Q: What surface does this antibody Fv cover on its target, a DNA-binding protein from Serinicoccus?

Target, possibly a single domain: MAGPRFLTLTDVADTLNVSLSQVKALVRSGDLPGVKLGGRGVWRVEAAELEAYIQRMYTRTRESLHLGDGP

Starting design: VH: EVQLQQSGPGLVKPSQTLSLTCAISGDSITSHFAVWNWIRQSPSRGLEWLGRTLYQYKWYNDYAVSVKSRITINPDTSKNQFSLQLNSVTPEDTAVYYCARARINILAPGVSLNLDVWGQGTMVTVSS VL: QAVVTQPASVSGSPGQSITISCTGTSSDIGDDYYVSWYQQHPGKAPKLIIYEDSKRPSGISYRFSGSKSGNTASLTISGLQAEDEANYYCSSSRKRISFGGGTKVTVL

Here is the predicted structure of the unmutated complex.
Amino acid sequence: MAGPRFLTLTDVADTLNVSLSQVKALVRSGDLPGVKLGGRGVWRVEAAELEAYIQRMYTRTRESLHLGDGP
Amino acid sequence: EVQLQQSGPGLVKPSQTLSLTCAISGDSITSHFAVWNWIRQSPSRGLEWLGRTLYQYKWYNDYAVSVKSRITINPDTSKNQFSLQLNSVTPEDTAVYYCARARINILAPGVSLNLDVWGQGTMVTVSS
Amino acid sequence: QAVVTQPASVSGSPGQSITISCTGTSSDIGDDYYVSWYQQHPGKAPKLIIYEDSKRPSGISYRFSGSKSGNTASLTISGLQAEDEANYYCSSSRKRISFGGGTKVTVL
Repeated sequence: MAGPRFLTLTDVADTLNVSLSQVKALVRSGDLPGVKLGGRGVWRVEAAELEAYIQRMYTRTRESLHLGDGP
Repeated sequence: EVQLQQSGPGLVKPSQTLSLTCAISGDSITSHFAVWNWIRQSPSRGLEWLGRTLYQYKWYNDYAVSVKSRITINPDTSKNQFSLQLNSVTPEDTAVYYCARARINILAPGVSLNLDVWGQGTMVTVSS
Repeated sequence: QAVVTQPASVSGSPGQSITISCTGTSSDIGDDYYVSWYQQHPGKAPKLIIYEDSKRPSGISYRFSGSKSGNTASLTISGLQAEDEANYYCSSSRKRISFGGGTKVTVL
């Protein structure tokens, strides 16, 4: 896990290839755990939580494309 | 921004192996939810998807039934490129060959693959 | 392997609207399988113009619209212009990508 331990929601959107508003929805629903910082509410996502989310989405992708067993 | 640059010979003799390379700039071949494809186009068959490779902690390949016995797609992470090898070619393999990136929309309710970036194309003629 | 069918050609006059159909079997173009559309000018690579049935990538004119009903997807080009003269291909995102045979659009 090179790079910052906490990611901005824009960084997350770029990584997942989704819109910023979609990332905000994922964080609010708890599908992607985040933390709200500061008095005005600045969201961050821990890099480990993003990695866990990616692993879940990889499994979904393999099933949808019928690619068989992966790691 | 993201560009795919193809290279490889344009003339191949029958029974030989067609080999092409696609170099990626502006993106990583291991980018999450990217799928790397080869497609060909001829007047008689139009656009024909040949196969893909994608990285999810290991490499997965998937090939069109029509060419499955003759095709290999090899990723090369260190060079940020992927290749096509098509064995035992005949004149029916004469076509323009394209590489293309597909992006998976992980939030779509169905299967979503978008071929959003294409290489410039390589005309390959199979002839004596 | 999905099999999708397009008309061989469609023509229209400048300023008119035209529609290109893309029809598959019941399992090729359904609720779970999105259709994409590609525009190709002679000598050029295909360019994505519609994805997920009806969405436009950034930079694609609003004159291009897509829809899907039942087993048929449609590409509509409104306000037809000379530069719209090209080949148009639909594709299904079923398990393995499948392309239609292409439609040549002629602007009269």

A: It covers mainly a long helix and the loop after it, plus a patch nearer the N-terminus. All structures and binding effects here are computed, with nothing measured. Binder residues are marked heavy or light and numbered sequentially along each chain; unmarked residues are the target's.

Q: The first trial is heavy F33V, in CDR-H1, where the ring lies against I54, M57 and Y58. Would you keep it or drop it?

A: Drop it; predicted binding suffers badly, and no reliable placement of the binder emerges. Valine is probably too small to replace the ring's helix contacts in this setting.

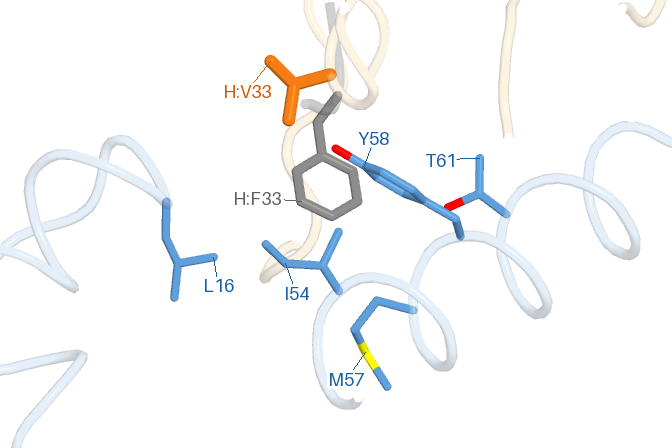
Heavy F33V, old side chain gray and new orange, with target L16, I54, M57, Y58 and T61 in blue. Only one of the repeated predictions is pictured each time, with dashes for its possible hydrogen bonds; only those that persist from model to model count as bonds in the text.

Q: Heavy Y57, in CDR-H2, hydrogen-bonds to E51 and touches Q55 and Y58. True or false: heavy Y57F would cost some binding.

A: True, the predicted loss is large, and the binding arrangement becomes uncertain. Only the hydroxyl is removed, which suggests its bond to E51 matters.

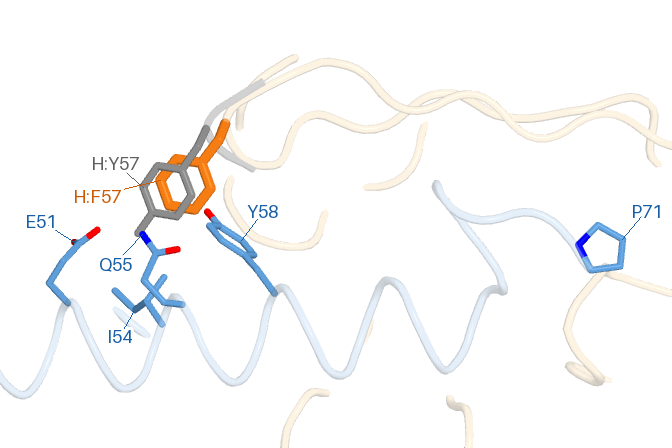
Heavy Y57F with target E51, I54, Q55 and Y58.

Q: Heavy Y55, in the same loop, just grazes Y58. Would heavy Y55W hurt how the binder sticks?

A: No, it is predicted to help, and this becomes the current lead. Tryptophan also only grazes Y58, but heavy R52 now meets L65, so the benefit may be indirect.

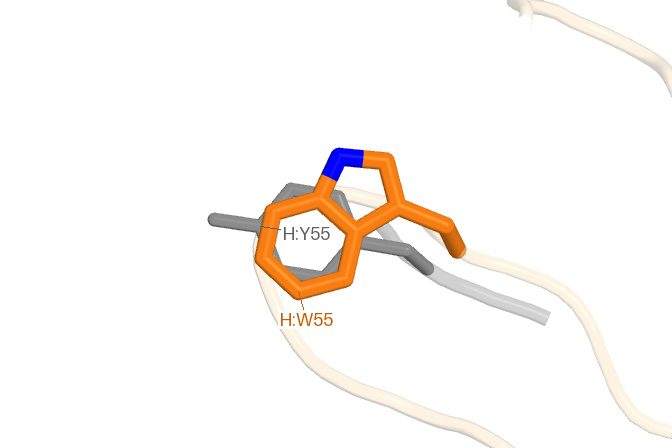
Heavy Y55W, with no target residue close enough to draw.

Q: Heavy N114, in CDR-H3, has no lasting target contact. After heavy N114A, does the binder attach better?

A: No, about as before in the prediction, so the current lead stays. Alanine makes no lasting contact either, which may explain the indifference. Elsewhere, heavy I106 gains V18 and heavy K58 loses G70.

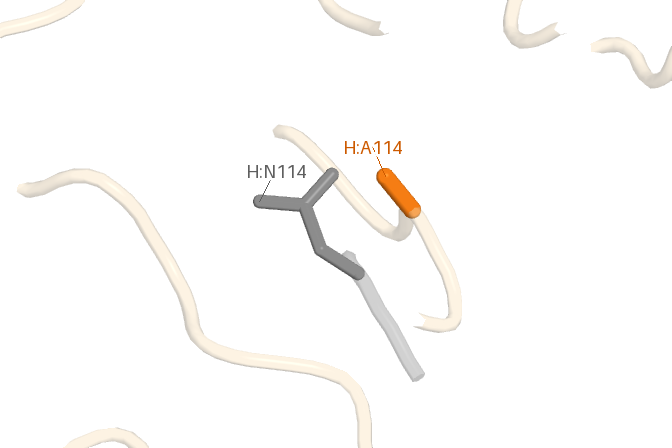
Heavy N114A, with no target residue near enough to show.

Q: Heavy L54, in CDR-H2, rests against L67. Is the heavy L54N variant expected to bind less well than the current lead?

A: Yes, it is predicted to bind less well. Asparagine hardly reaches L67, and heavy D62 loses that leucine, though other contacts form. A polar amide seems a poor partner for this hydrophobic spot.

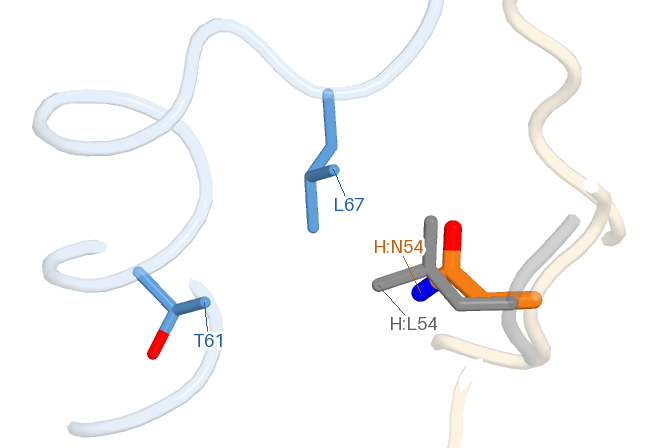
Heavy L54N with target T61 and L67.

Q: Nearby, heavy Q56 touches Y58 and hydrogen-bonds to R62. Keep heavy Q56L or drop it?

A: Either way; predicted binding hardly shifts, and it is not carried forward. Leucine lies against Y58, T61 and R62, perhaps making up for the lost hydrogen bond with nonpolar contact.

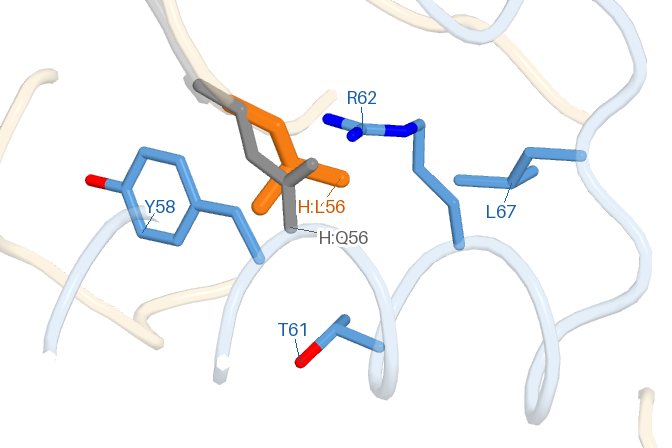
Heavy Q56L with target Y58, T61, R62 and L67.

Q: Heavy Y60 touches R62, L67 and D69, while light K95, in CDR-L3, touches and hydrogen-bonds to H66. True or false: heavy Y60L + light K95R would cost binding.

A: False; it gains predicted binding and becomes the current lead. Leucine retains R62 and L67, and arginine spans L65 and H66. The pair may fit the helix end and following loop better, but neither replacement can be credited alone.

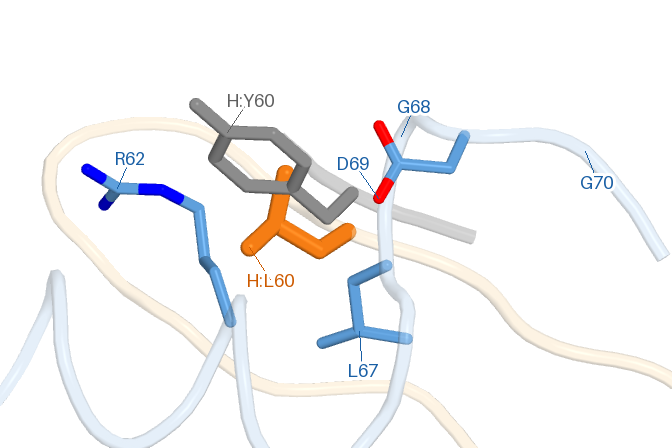
Heavy Y60L with target R62, L67 and D69.

Q: Heavy R52 meets L65, and heavy L54 meets L67. Would heavy R52A + heavy L54F hurt?

A: Yes, it's predicted to hurt greatly. Alanine loses L65, phenylalanine keeps L67, and the binder shifts position. A gap beside added bulk may spoil the fit, though the two effects cannot be separated.

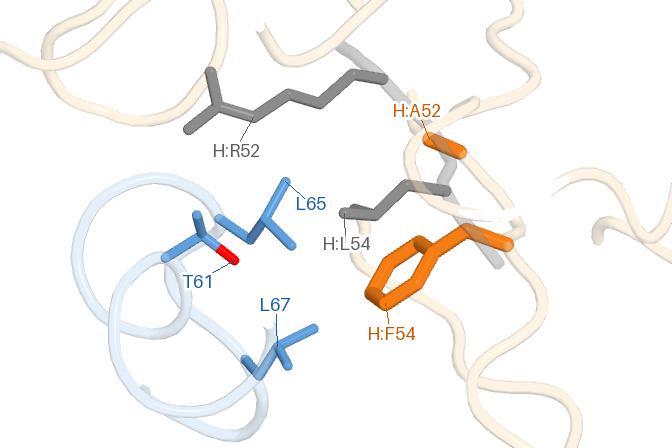
Heavy R52A + heavy L54F with target T61, L65 and L67.

Q: Heavy R52 touches L65, heavy Q56 bonds to Y58 and R62, heavy L60 touches R62 and L67, and heavy V111 touches S64. Does heavy R52F + heavy Q56L + heavy L60K + heavy V111L attach better?

A: No, it is predicted to attach less well. Heavy F52 and heavy L111 meet L65, heavy L56 adds T61, and heavy K60 bonds to the backbone of G68 and G70. However, heavy F33 loses I54 and heavy Y57 sits less snugly against E51, losses that may outweigh the gains.

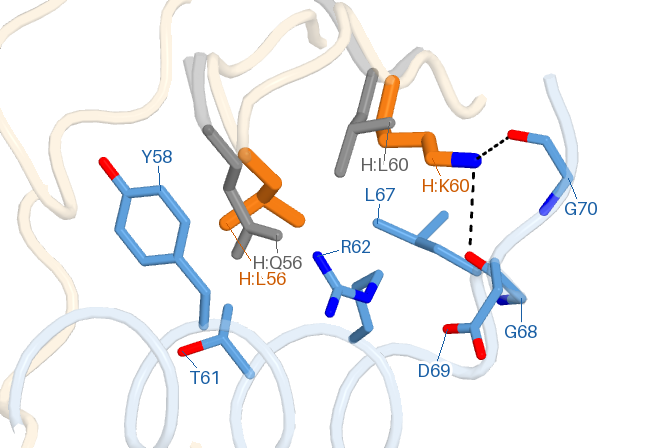
Heavy Q56L + heavy L60K with target Y58, T61, R62, L67, G68 and G70.

Q: Heavy F33 sits against I54, M57 and Y58, and heavy R52 against L65; heavy G110 and light R94 lack lasting contacts. Is heavy F33V + heavy R52Y + heavy G110I + light R94Y expected to bind less well?

A: No; it is predicted to bind better, and all four enter the current lead. Heavy V33 meets N17 and V18, while heavy D27 and heavy S31 gain hydrogen bonds to N17. Heavy Y52 spans L65 and L67, heavy I110 brushes S64, and light Y94 brushes H66. The valine that fares badly alone may be accommodated here because CDR-H1 finds new partners, though no single replacement is isolated.

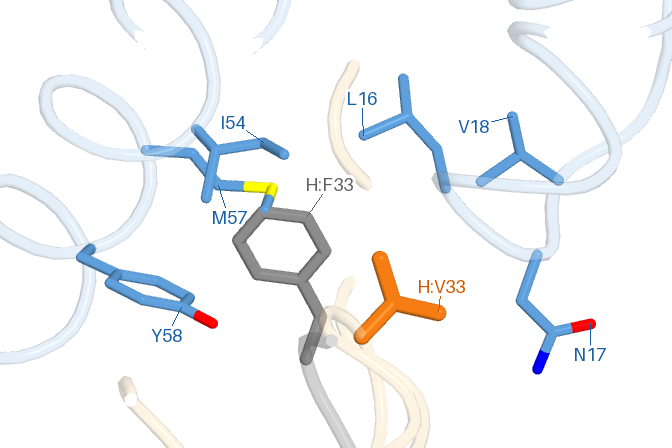
Heavy F33V with target N17, V18, I54, M57 and Y58.

Q: Heavy Y57 bonds to E51 and touches I54 and Y58; heavy L107, in CDR-H3, touches Q22, A25 and L26. Keep or drop heavy Y57L + heavy L107M?

A: Drop it; computed binding falls sharply. Leucine retains only Y58, and methionine keeps A25 and L26 but loses Q22. The missing E51 bond is a plausible cause, although either replacement could contribute.

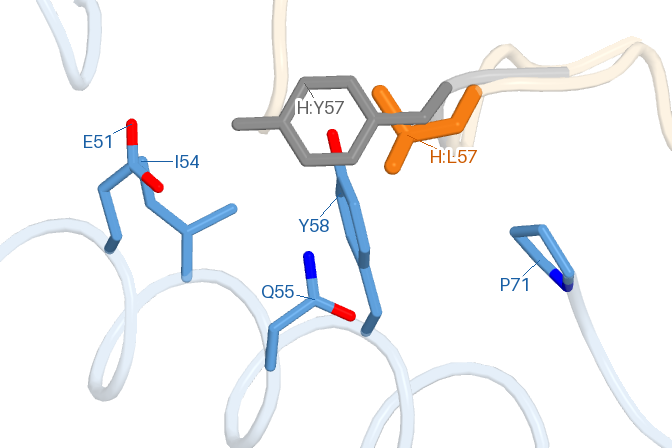
Heavy Y57L with target E51, I54, Q55 and Y58.

Q: Heavy Y52 lies across L65 and L67. True or false: heavy Y52M would cost binding.

A: False; predicted binding is retained, and the current lead keeps its tyrosine. Methionine reaches both leucines too, suggesting that a long nonpolar side chain can serve as well as a ring.

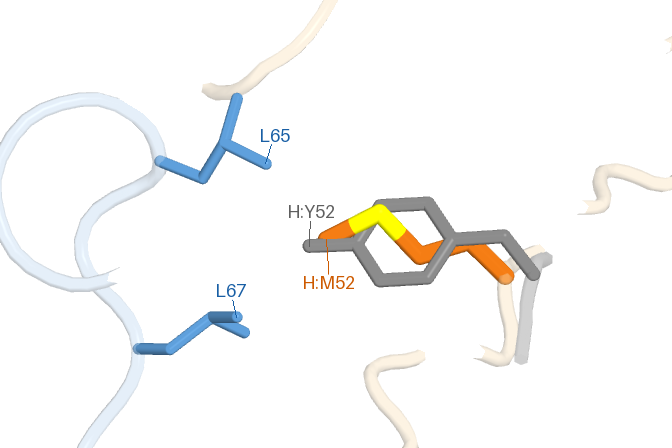
Heavy Y52M with target L65 and L67.

Q: Heavy Y57 holds E51, I54 and Y58. In CDR-H3, heavy I106 touches V18 and L26, heavy P109 skims R60, and heavy V111 meets R60, T61 and S64. Would heavy Y57F + heavy I106L + heavy P109D + heavy V111I hurt?

A: Yes, it's predicted to hurt severely, leaving no trustworthy arrangement from which to read contacts. Removing the hydroxyl while losing a loop-stiffening proline could unsettle two loops together.

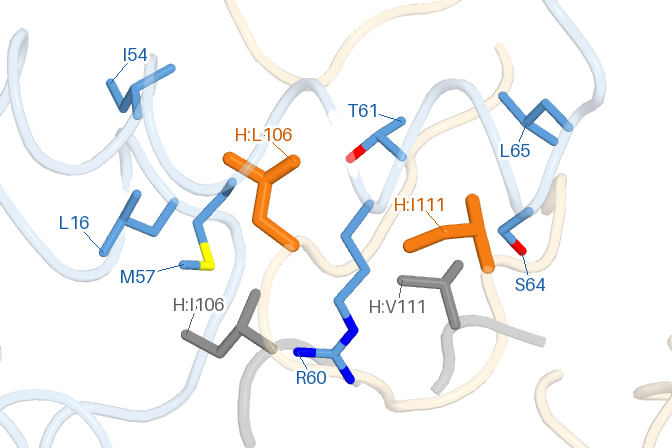
Heavy I106L + heavy V111I with target L16, M57, R60, T61 and S64.

Q: And heavy Y57F alone in the current lead, at that same site by E51, I54 and Y58? Does it attach better?

A: No, it attaches less well in the prediction. Phenylalanine keeps Y58 but loses E51 and I54. The hydroxyl probably both supplies a hydrogen bond and holds the ring in place.

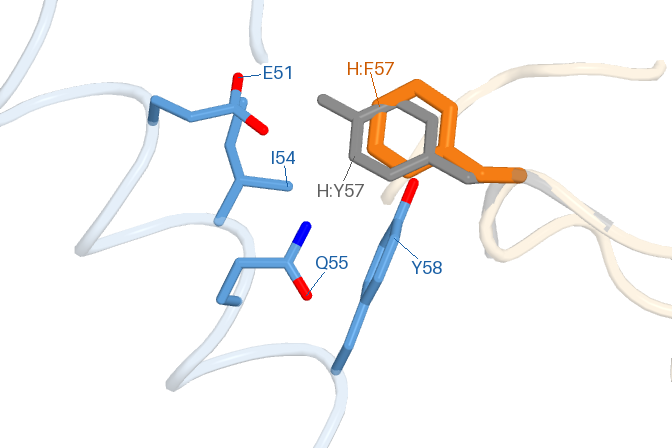
Heavy Y57F with target E51, I54, Q55 and Y58.

Q: Heavy V33 touches N17 and V18, and heavy Y57 still holds E51, I54 and Y58. Would heavy V33I + heavy Y57V be expected to bind less well?

A: Yes, the modelled binding is weaker. Heavy I33 keeps both partners, whereas heavy V57 merely grazes Y58. That makes the missing tyrosine the likelier cause.

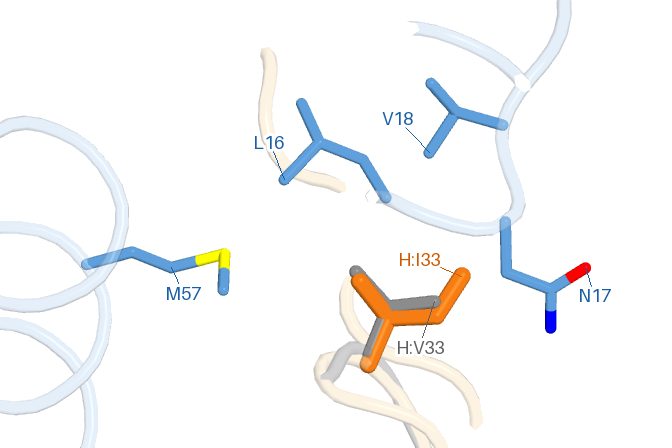
Heavy V33I with target L16, N17, V18 and M57.

Q: Light Y33, in CDR-L1, makes no consistent contact. Keep light Y33K or drop it?

A: Either way; modelled binding is about the same, so the current lead stands. Lysine finds no consistent partner either, so this position probably contributes little.

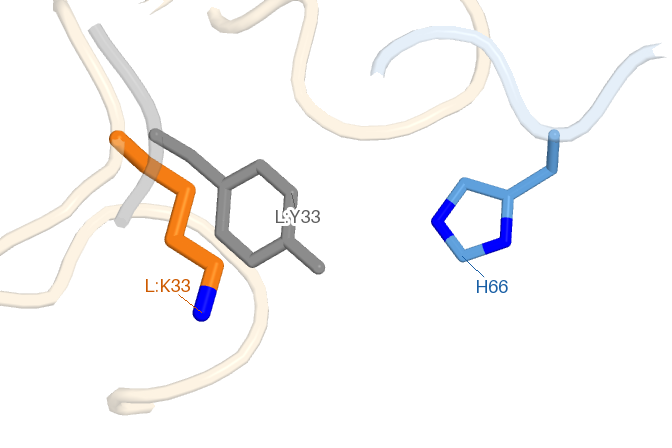
Light Y33K with target H66.

Q: Heavy I106 nestles against V18 and L26. True or false: heavy I106M would cost binding.

A: True, much predicted binding is lost. Methionine instead meets L16, M57 and Y58, with a backbone bond to L16, while heavy D27 and heavy S31 lose their bonds to N17. The longer, unbranched side chain may settle elsewhere at the expense of CDR-H1.

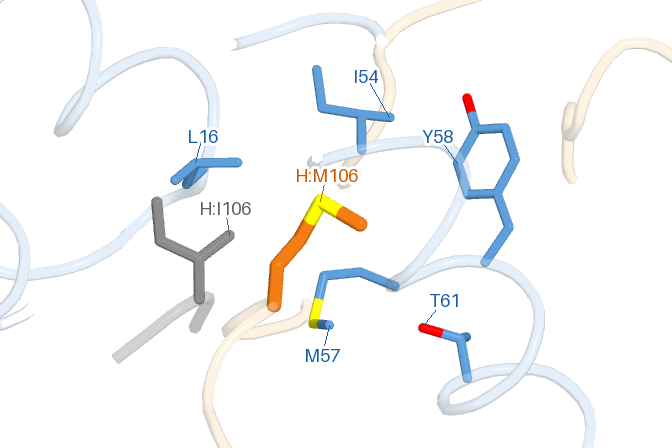
Heavy I106M, the old binder overlaid on the new pose, with target L16, M57 and Y58.

Q: Which design is best overall?

A: The one carrying heavy F33V + heavy R52Y + heavy Y55W + heavy Y60L + heavy G110I + light R94Y + light K95R. It is predicted to bind far better than the start, with a confidently modelled interface.

Its sequence: VH: EVQLQQSGPGLVKPSQTLSLTCAISGDSITSHVAVWNWIRQSPSRGLEWLGYTLWQYKWLNDYAVSVKSRITINPDTSKNQFSLQLNSVTPEDTAVYYCARARINILAPIVSLNLDVWGQGTMVTVSS VL: QAVVTQPASVSGSPGQSITISCTGTSSDIGDDYYVSWYQQHPGKAPKLIIYEDSKRPSGISYRFSGSKSGNTASLTISGLQAEDEANYYCSSSYRRISFGGGTKVTVL

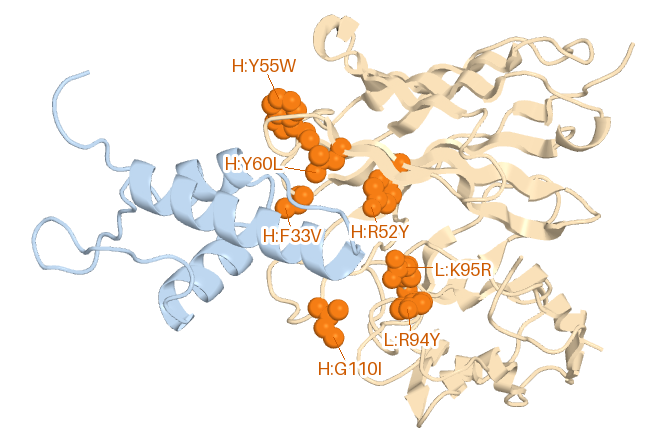
The final complex, target pale blue and binder pale orange, with side chains that differ from the start as orange spheres.

Q: What does this target want from a binder?

A: Along the long helix, the predictions favor tyrosine at heavy 57, bonding to E51 with its ring against I54 and Y58. Heavy H32 and heavy Q56 add hydrogen bonds, though leucine serves comparably at heavy 56. Tryptophan is favored over tyrosine at heavy 55 despite little direct contact.

Around L65 and L67, they favor hydrophobic surface: tyrosine or methionine at heavy 52, leucine at heavy 54, and leucine at heavy 60 paired with light R95 beside H66. Toward the N-terminus, they favor branched heavy I106 and heavy L107 against L26. Heavy D27 and heavy S31 supply polar partners for N17, beside a heavy V33 that is favored only with its accompanying replacements.

The predictions argue against replacing heavy Y57, putting asparagine at heavy 54 or methionine at heavy 106, and shrinking heavy 52 while enlarging heavy 54.